Designing a minibinder against a gammaproteobacterial transcriptional regulator

The target is a transcriptional regulator from Gammaproteobacteria, or possibly one domain of it.

Target sequence: MEDFAGASDIRIDDVKALLAPATPRCLATAHLGGVAIECKLKSLIAVYHRIAEWGESGQRPKDPRQGSPIANPGHGIVQALKMMPDLYKRARIDPKMLEHLAVIVNPKGTMEVDYISLRYSSKEFSAQALSEWKCSFNYVVGWINKNREVI

Starting minibinder: SSDDDANGPKYEAAIVRLAAEVSKKPYMDENSVEFNDRMTALPNPRAQARALREFMKANAGSKDPGTRRFLPFYKILLSIAEDDAEEAARQ

Structure prediction before any mutation:
Amino acid sequence: MEDFAGASDIRIDDVKALLAPATPRCLATAHLGGVAIECKLKSLIAVYHRIAEWGESGQRPKDPRQGSPIANPGHGIVQALKMMPDLYKRARIDPKMLEHLAVIVNPKGTMEVDYISLRYSSKEFSAQALSEWKCSFNYVVGWINKNREVI
Amino acid sequence: SSDDDANGPKYEAAIVRLAAEVSKKPYMDENSVEFNDRMTALPNPRAQARALREFMKANAGSKDPGTRRFLPFYKILLSIAEDDAEEAARQ
Repeated sequence: MEDFAGASDIRIDDVKALLAPATPRCLATAHLGGVAIECKLKSLIAVYHRIAEWGESGQRPKDPRQGSPIANPGHGIVQALKMMPDLYKRARIDPKMLEHLAVIVNPKGTMEVDYISLRYSSKEFSAQALSEWKCSFNYVVGWINKNREVI
Repeated sequence: SSDDDANGPKYEAAIVRLAAEVSKKPYMDENSVEFNDRMTALPNPRAQARALREFMKANAGSKDPGTRRFLPFYKILLSIAEDDAEEAARQ
């Protein structure tokens, strides 16, 4: 059973733990932070569609208001956001949120490497890049928490 | 001249505002500032999406830190412009 709300909370705790050492694990931190945001948005999609949970793989629940299975955004953080129209409307006029979100999606500043493909990368972050990522991660989590009321 | 071309759809205002805020950043390179000004002057989201695609393609290999830093942001703007273009086409 997929529990995206719980998975997000645990991934946020993982990020905190990975940042605690004097020499943080930068690739793992940015990867798991992106997963935390993905899961957080997926948990909110369930709230928007008024379902208790996503259910098991291959059996997607239906929103009673639309009669079709809920789409699966996969690792598309922006796609997940667009599935919640009022939240998306707030984000799309907020340049600071979109700048920070872009850092979460592509933490190495290159279009070729997103937060998921960090799993296949061995090239380290600079300490400065990690510091900027931390700022963006905290901003995006806080922004979502503040704005989720419109769902 | 046509009045319709001068006033594009309302959703284009969000893209203009987003680009204007990014242009205020002191580390953004002049090429990207000039692009923002040009892109936000375009009259509709289809034209803006085309300009964004062209800029991102032309600068995909850029080594300038400012340009590279904002390409992921431009990808998000492109996604917004593409949504607005599709909405305009349905109307």

All structures and binding effects described here, however plausible, are computed predictions rather than measurements.

Design 1. M28N+S79D changes a loop methionine that makes no steady contact with the target, and a serine in binder helix 4 that hydrogen bonds to target K82. The pair is predicted to impair binding severely. The variant cannot be placed on the target with confidence, so there are no new contacts to inspect. An aspartate beside a lysine looks attractive, but it favors helices poorly and costs more to desolvate than serine. Either substitution could be responsible, and the starting sequence remains the working design.

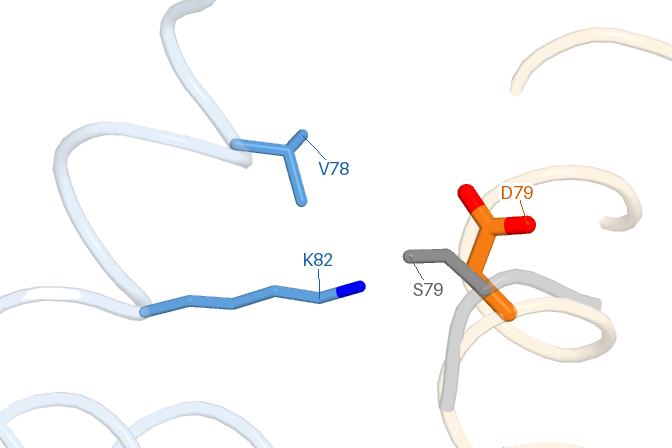
S79D near target V78 and K82, with the old side chain in gray, the new one in orange and target residues in blue. These views use one predicted model apiece and draw its polar contacts as dashes; some don't hold up in repeat predictions, and the text doesn't count them.

Design 2. S79E+I80D replaces the same serine along with its neighbor I80, which rests against target Y88 and R92. Compared with the working design, this binder shows a large predicted loss of affinity. No reliable binding mode emerges. Both new acids are near basic target residues, but aspartate cannot supply the nonpolar surface that isoleucine offers a tyrosine ring. With binder D83 and D84 just a turn away, the helix may also become overcrowded with negative charge.

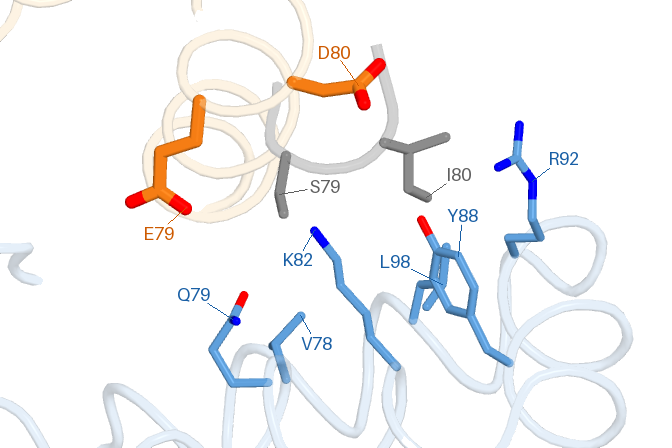
S79E+I80D superimposed on the earlier pose, with target V78, Q79, K82, Y88, R92 and L98.

Design 3. R69K+A85V alters both ends of helix 4, where R69 forms a salt bridge with target E132 and A85 has no stable partner on the target. The variant is modelled as a badly compromised binder. Its position on the target is uncertain. Lysine retains the positive charge, whereas the β-branched valine is a poorer helix former than alanine and might disturb the binder's own structure. This design alone cannot separate the two.

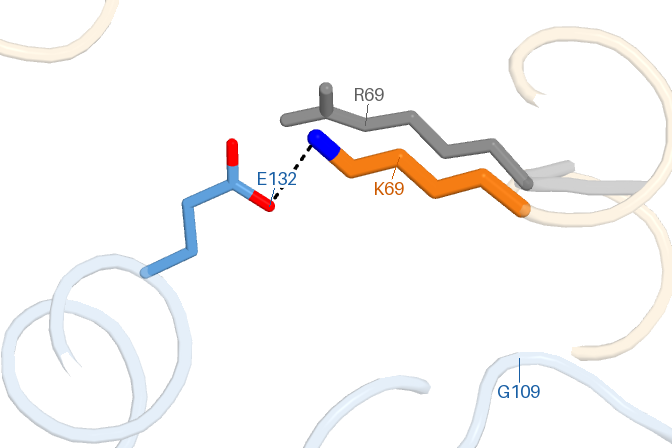
R69K with target G109 and E132.

Design 4. R17A+R68Q removes two arginines at the edge of the interface: R17 in helix 1 grazes target I93, and R68 in helix 4 brushes target G109 and T110. These substitutions are expected to weaken binding a great deal. The model no longer settles on a convincing complex. Such marginal contacts do not explain so large an effect, although the arginines might contribute through overall charge or by stabilizing the binder's fold.

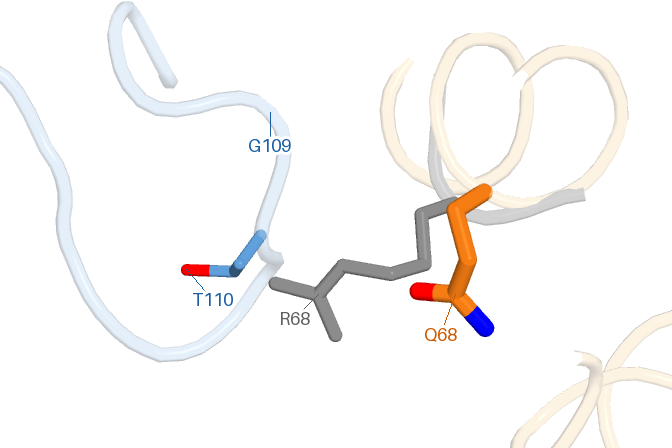
R68Q beside target G109 and T110.

Design 5. R17Y+I80F puts aromatic rings in place of the arginine that skims target I93 and the isoleucine lying against target Y88 and R92. Relative to the working design, the computed affinity falls steeply. Again there is no trustworthy pose. Phenylalanine could in principle stack with tyrosine or arginine, but it is longer and flatter than isoleucine and may not fit the same space. The loss could also come from position 17, which has now given up its arginine in two weakened variants.

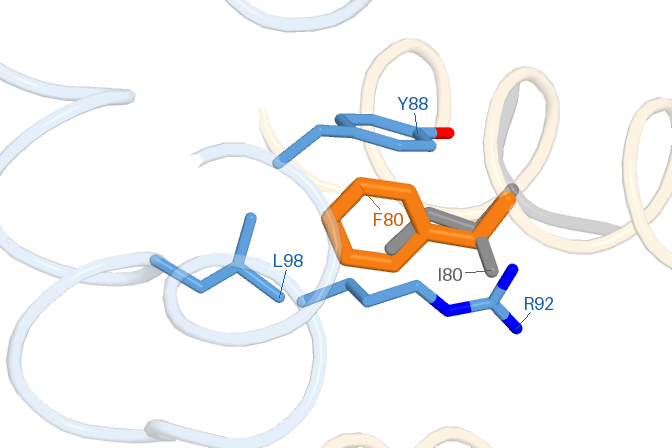
I80F among target Y88, R92 and L98.

Design 6. S79V+D84E exchanges the serine that hydrogen bonds to target K82 and lengthens the aspartate that pairs with target R92. In the prediction, this variant is a far poorer binder. It has no well-defined place on the target. Valine cannot make the hydroxyl's hydrogen bond, and glutamate keeps the charge at 84 but shifts it outward. Aspartate, glutamate and valine at 79 have all accompanied large losses, which suggests a need for something small and polar, though each came with a second substitution.

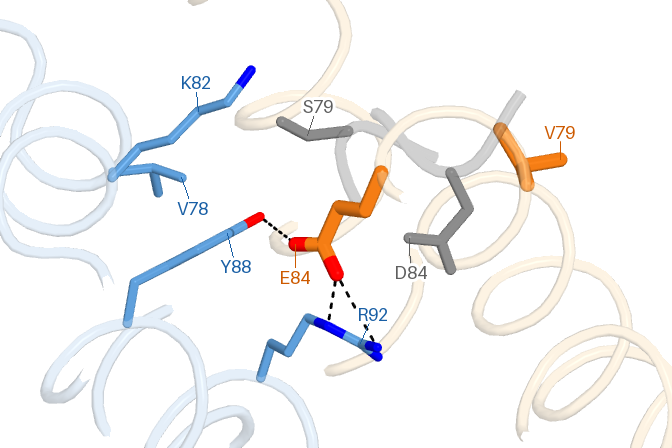
S79V+D84E with target V78, K82, Y88 and R92.

Design 7. D29S+R69K changes an aspartate at the start of helix 2, which has no steady target contact, and the arginine that pairs with target E132. The combination is predicted to improve binding, and it becomes the working design. K69 keeps the salt bridge to E132, while S29 makes no lasting contact, so the contacts do not account for the gain. Removing an acid may ease repulsion from target E99, and serine is well suited to the start of a helix. Since lysine is evidently acceptable at 69 here, A85V becomes the likelier culprit in design 3.

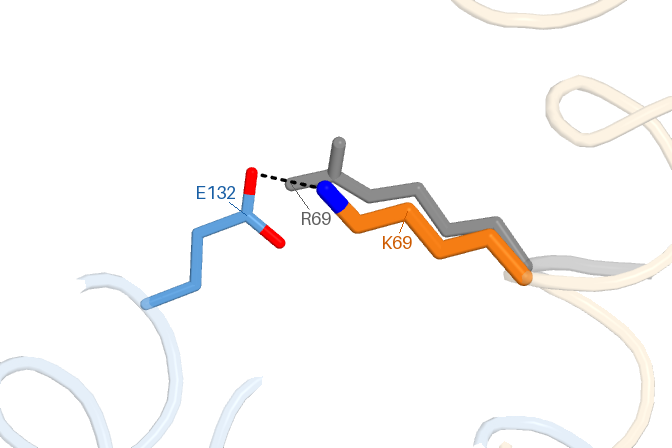
R69K opposite target E132.

Design 8. M56I+K69R replaces the helix 3 methionine that lies against target M111 and returns the partner of target E132 to arginine. Against the working design, now carrying S29 and K69, the variant shows a large drop in predicted affinity. The complex cannot be modelled with any confidence. Arginine at 69 formed its salt bridge in the starting design, so suspicion falls mainly on M56I. A stiff, branched isoleucine may fail to follow the path of a flexible methionine, either toward M111 or within the binder.

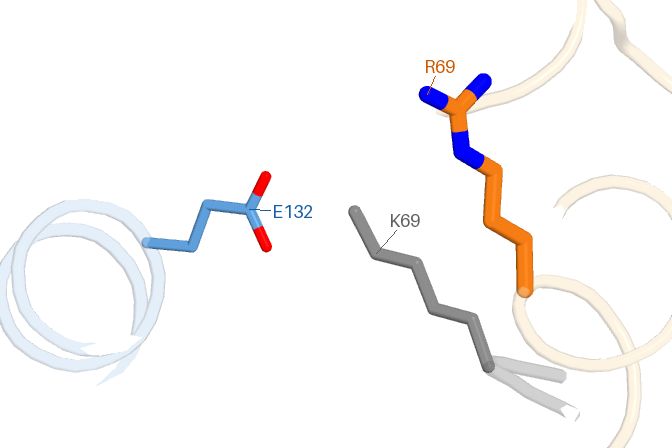
K69R laid onto the earlier pose, with target E132.

Design 9. F70H+I80L changes two helix 4 residues: F70, which has no regular contact with the target, and I80, which sits on target Y88 and R92. The variant is predicted to be a much weaker binder. No dependable pose is found. Leucine preserves the size and hydrophobicity of isoleucine, so if position 80 is responsible, it must be selective for shape, which would also fit the aspartate and phenylalanine results. Alternatively, F70 may support the binder's core in a way the more polar histidine cannot.

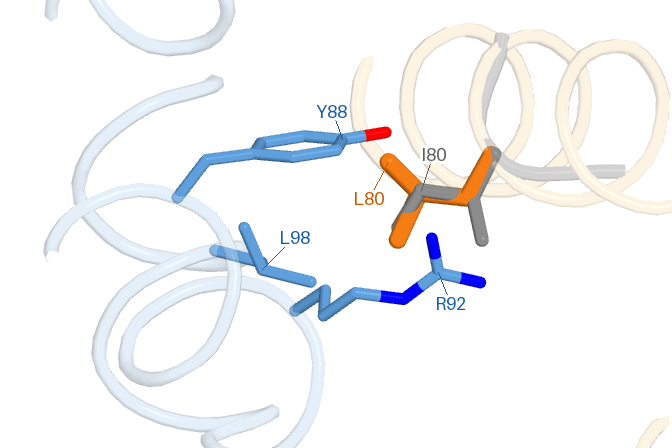
I80L with target Y88, R92 and L98.

Design 10. E21R+Y27L reverses the charge of a helix 1 glutamate that touches target P95, and replaces a loop tyrosine with no steady target contact. This is expected to impair binding, though less drastically than the earlier losses. Neither R21 nor L27 engages the target. Binder L18 also loses target D94 and L98, and binder V22 loses target E99. Helix 1 seems to loosen with nothing to compensate, perhaps because the new arginine is unwelcome near target K96. The working design stays as it is.

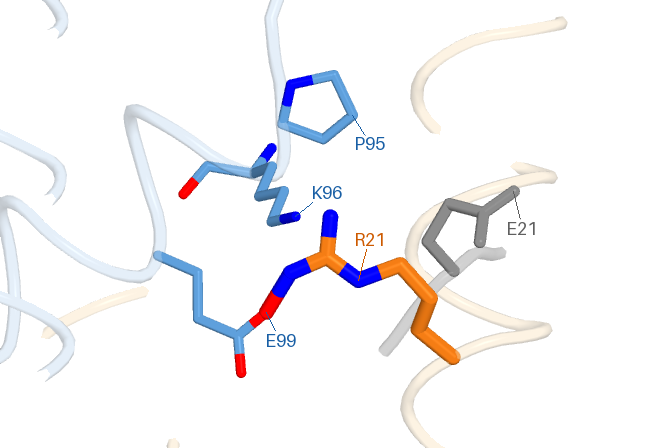
E21R near target P95, K96 and E99, with the previous binder overlaid on the new pose.

Design 11. M28N+E54R changes the loop methionine and a glutamate in helix 3, neither of which holds a steady contact with the target. In comparison to the working design, this binder shows a large predicted gain in affinity, and both substitutions are carried forward. N28 only grazes target E99 and R54 has no stable target partner, but the interface shifts around the loop. Binder Y27 now lies against E99 and hydrogen bonds to its backbone, and binder S29 meets target K96. Meanwhile binder L18 lets go of target D94, P95 and L98.

The gain therefore looks indirect. Asparagine may favor a loop conformation that presents Y27, or R54 may alter the binder's charge balance or internal packing. M28N was also part of design 1, which points to S79D as the problem there, although the surrounding sequence has since changed.

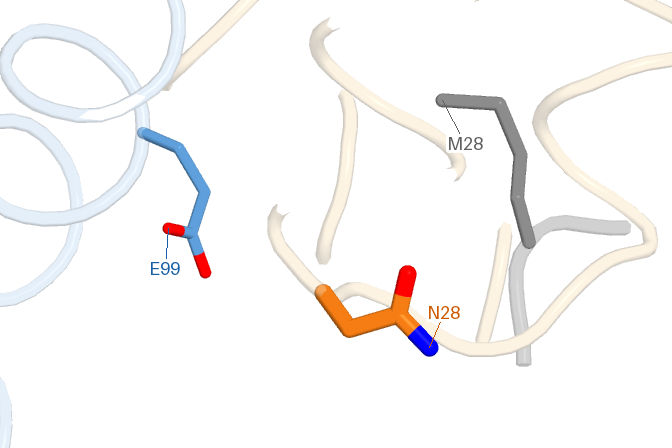
M28N beside target E99, with the previous binder superimposed on the new pose.

Design 12. Y27W+L71I enlarges the tyrosine that now lies on target E99 and bonds to its backbone, and changes the helix 4 leucine that touches target M111. The variant is modelled as a greatly weakened binder. I71 still reaches M111, but W27 makes no steady contact. Binder S29 loses both its contact with K96 and a hydrogen bond to E99, and binder S32 comes away from E99 as well. The damage clusters around the loop, suggesting that tryptophan, bulkier and lacking the hydroxyl, cannot hold this segment against the target as tyrosine does.

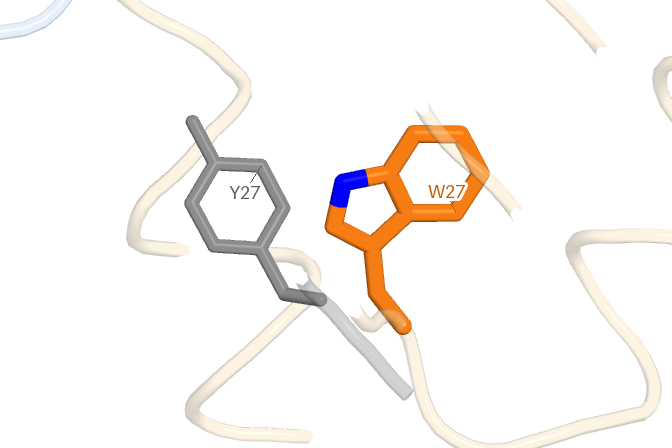
Y27W, with the previous binder laid onto the new pose and no target residues drawn.

Design 13. F73H+D83W replaces the phenylalanine that covers target L98 and E99, and the aspartate that forms a salt bridge with target K82 and a hydrogen bond with target Y88. Together they are predicted to cost much of the binding. The model finds no credible arrangement for the complex. Histidine brings polar atoms to a largely hydrophobic contact, and tryptophan puts an uncharged, bulky ring where a small carboxylate served both target side chains. Either could plausibly be enough.

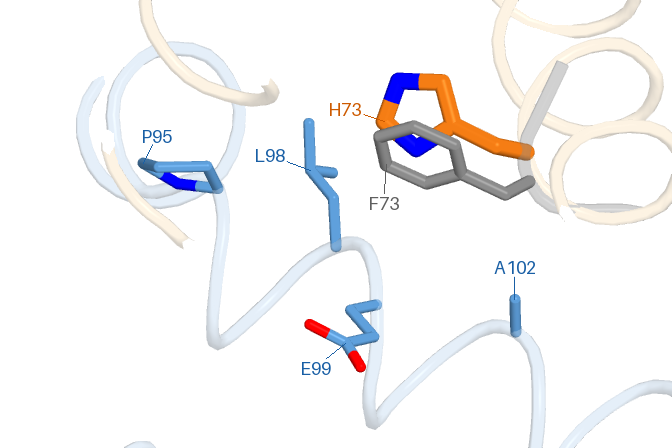
F73H with target P95, L98, E99 and A102.

Design 14. P72K+K75R changes the helix 4 proline that rests on target N106 and M111, and a lysine that also lies along M111. Compared with the working design, the predicted affinity is much lower. K72 still touches N106 and adds hydrogen bonds to the backbones of target N106 and K108, but it leaves M111, which R75 continues to contact. Further along, the backbone of binder S79 loses its hydrogen bond to target K82. The proline may shape helix 4 to fit the target, and new hydrogen bonds at an exposed edge would be poor compensation for that fit.

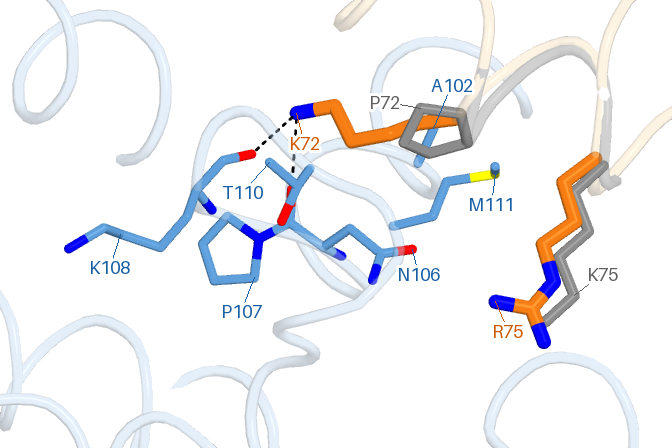
P72K+K75R with target A102, N106, P107, K108, T110 and M111.

Design 15. Y27R+I76S replaces the tyrosine on target E99 and the isoleucine that nestles among target V78, L98, L101 and A102. The variant is expected to bind far more weakly. It cannot be positioned reliably. Arginine might seem a natural partner for E99, but tyrosine was using that residue's backbone and packing surface, for which a positive charge is no obvious replacement. Serine at 76 probably leaves the hydrophobic pocket underfilled and places a hydroxyl among nonpolar side chains.

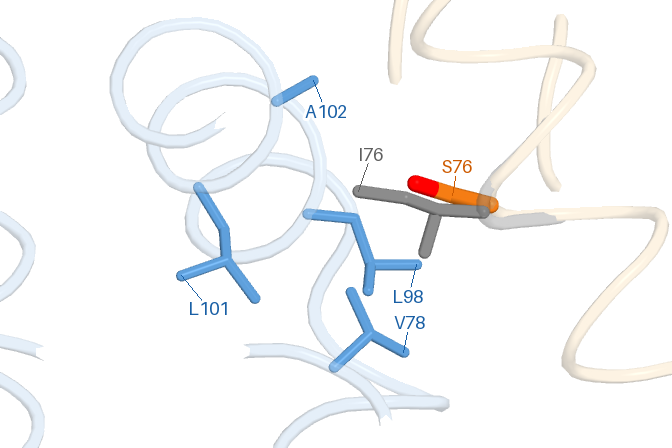
I76S among target V78, L98, L101 and A102.

The best design overall is design 11, which carries M28N+D29S+E54R+R69K relative to the start. It is predicted to bind far better than the starting sequence, and its interface is modelled with confidence.

Final sequence: SSDDDANGPKYEAAIVRLAAEVSKKPYNSENSVEFNDRMTALPNPRAQARALRRFMKANAGSKDPGTRKFLPFYKILLSIAEDDAEEAARQ

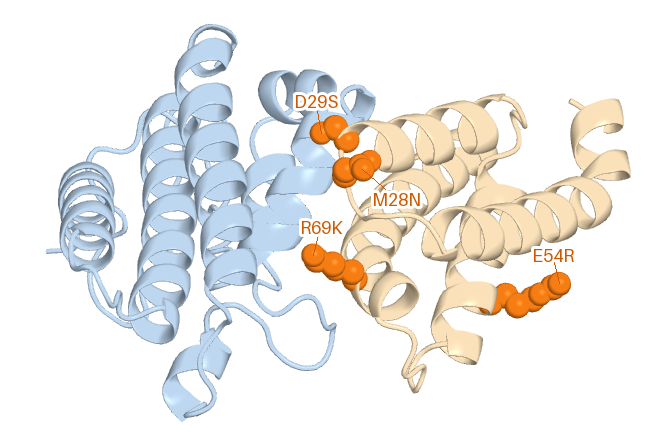
The final complex, with the target in pale blue, the binder in pale orange and the side chains that differ from the start as orange spheres.

For this target, the predictions favor a helix with a hydrophobic center and polar partners toward either end. Binder I76 fills the pocket of target V78, L98, L101 and A102, with F73 covering target L98 and E99 and I80 lying on target Y88 and R92. At one end, binder L71, P72 and K75 gather around target M111, and a positive side chain at 69 pairs with target E132. At the other, a small hydroxyl at 79 and short acids at 83 and 84 answer target K82, Y88 and R92.

The predictions also favor a second patch, formed by the binder's loop and helix 2. Tyrosine at 27 and serines at 29 and 32 engage target E99, S29 also meets K96, and V33 and N36 rest on target P95. Both predicted gains came from pairs that changed residue 28 or 29 beside this patch and preserved the chemistry of helix 4.

The models argue against polar residues at 73 or 76, removing the proline at 72, replacing Y27, or adding a charge simply because an opposite one is nearby. Even conservative changes at 56, 80 and 84 deserve caution. Because every substitution was made as part of a pair, these preferences for individual positions remain inferences.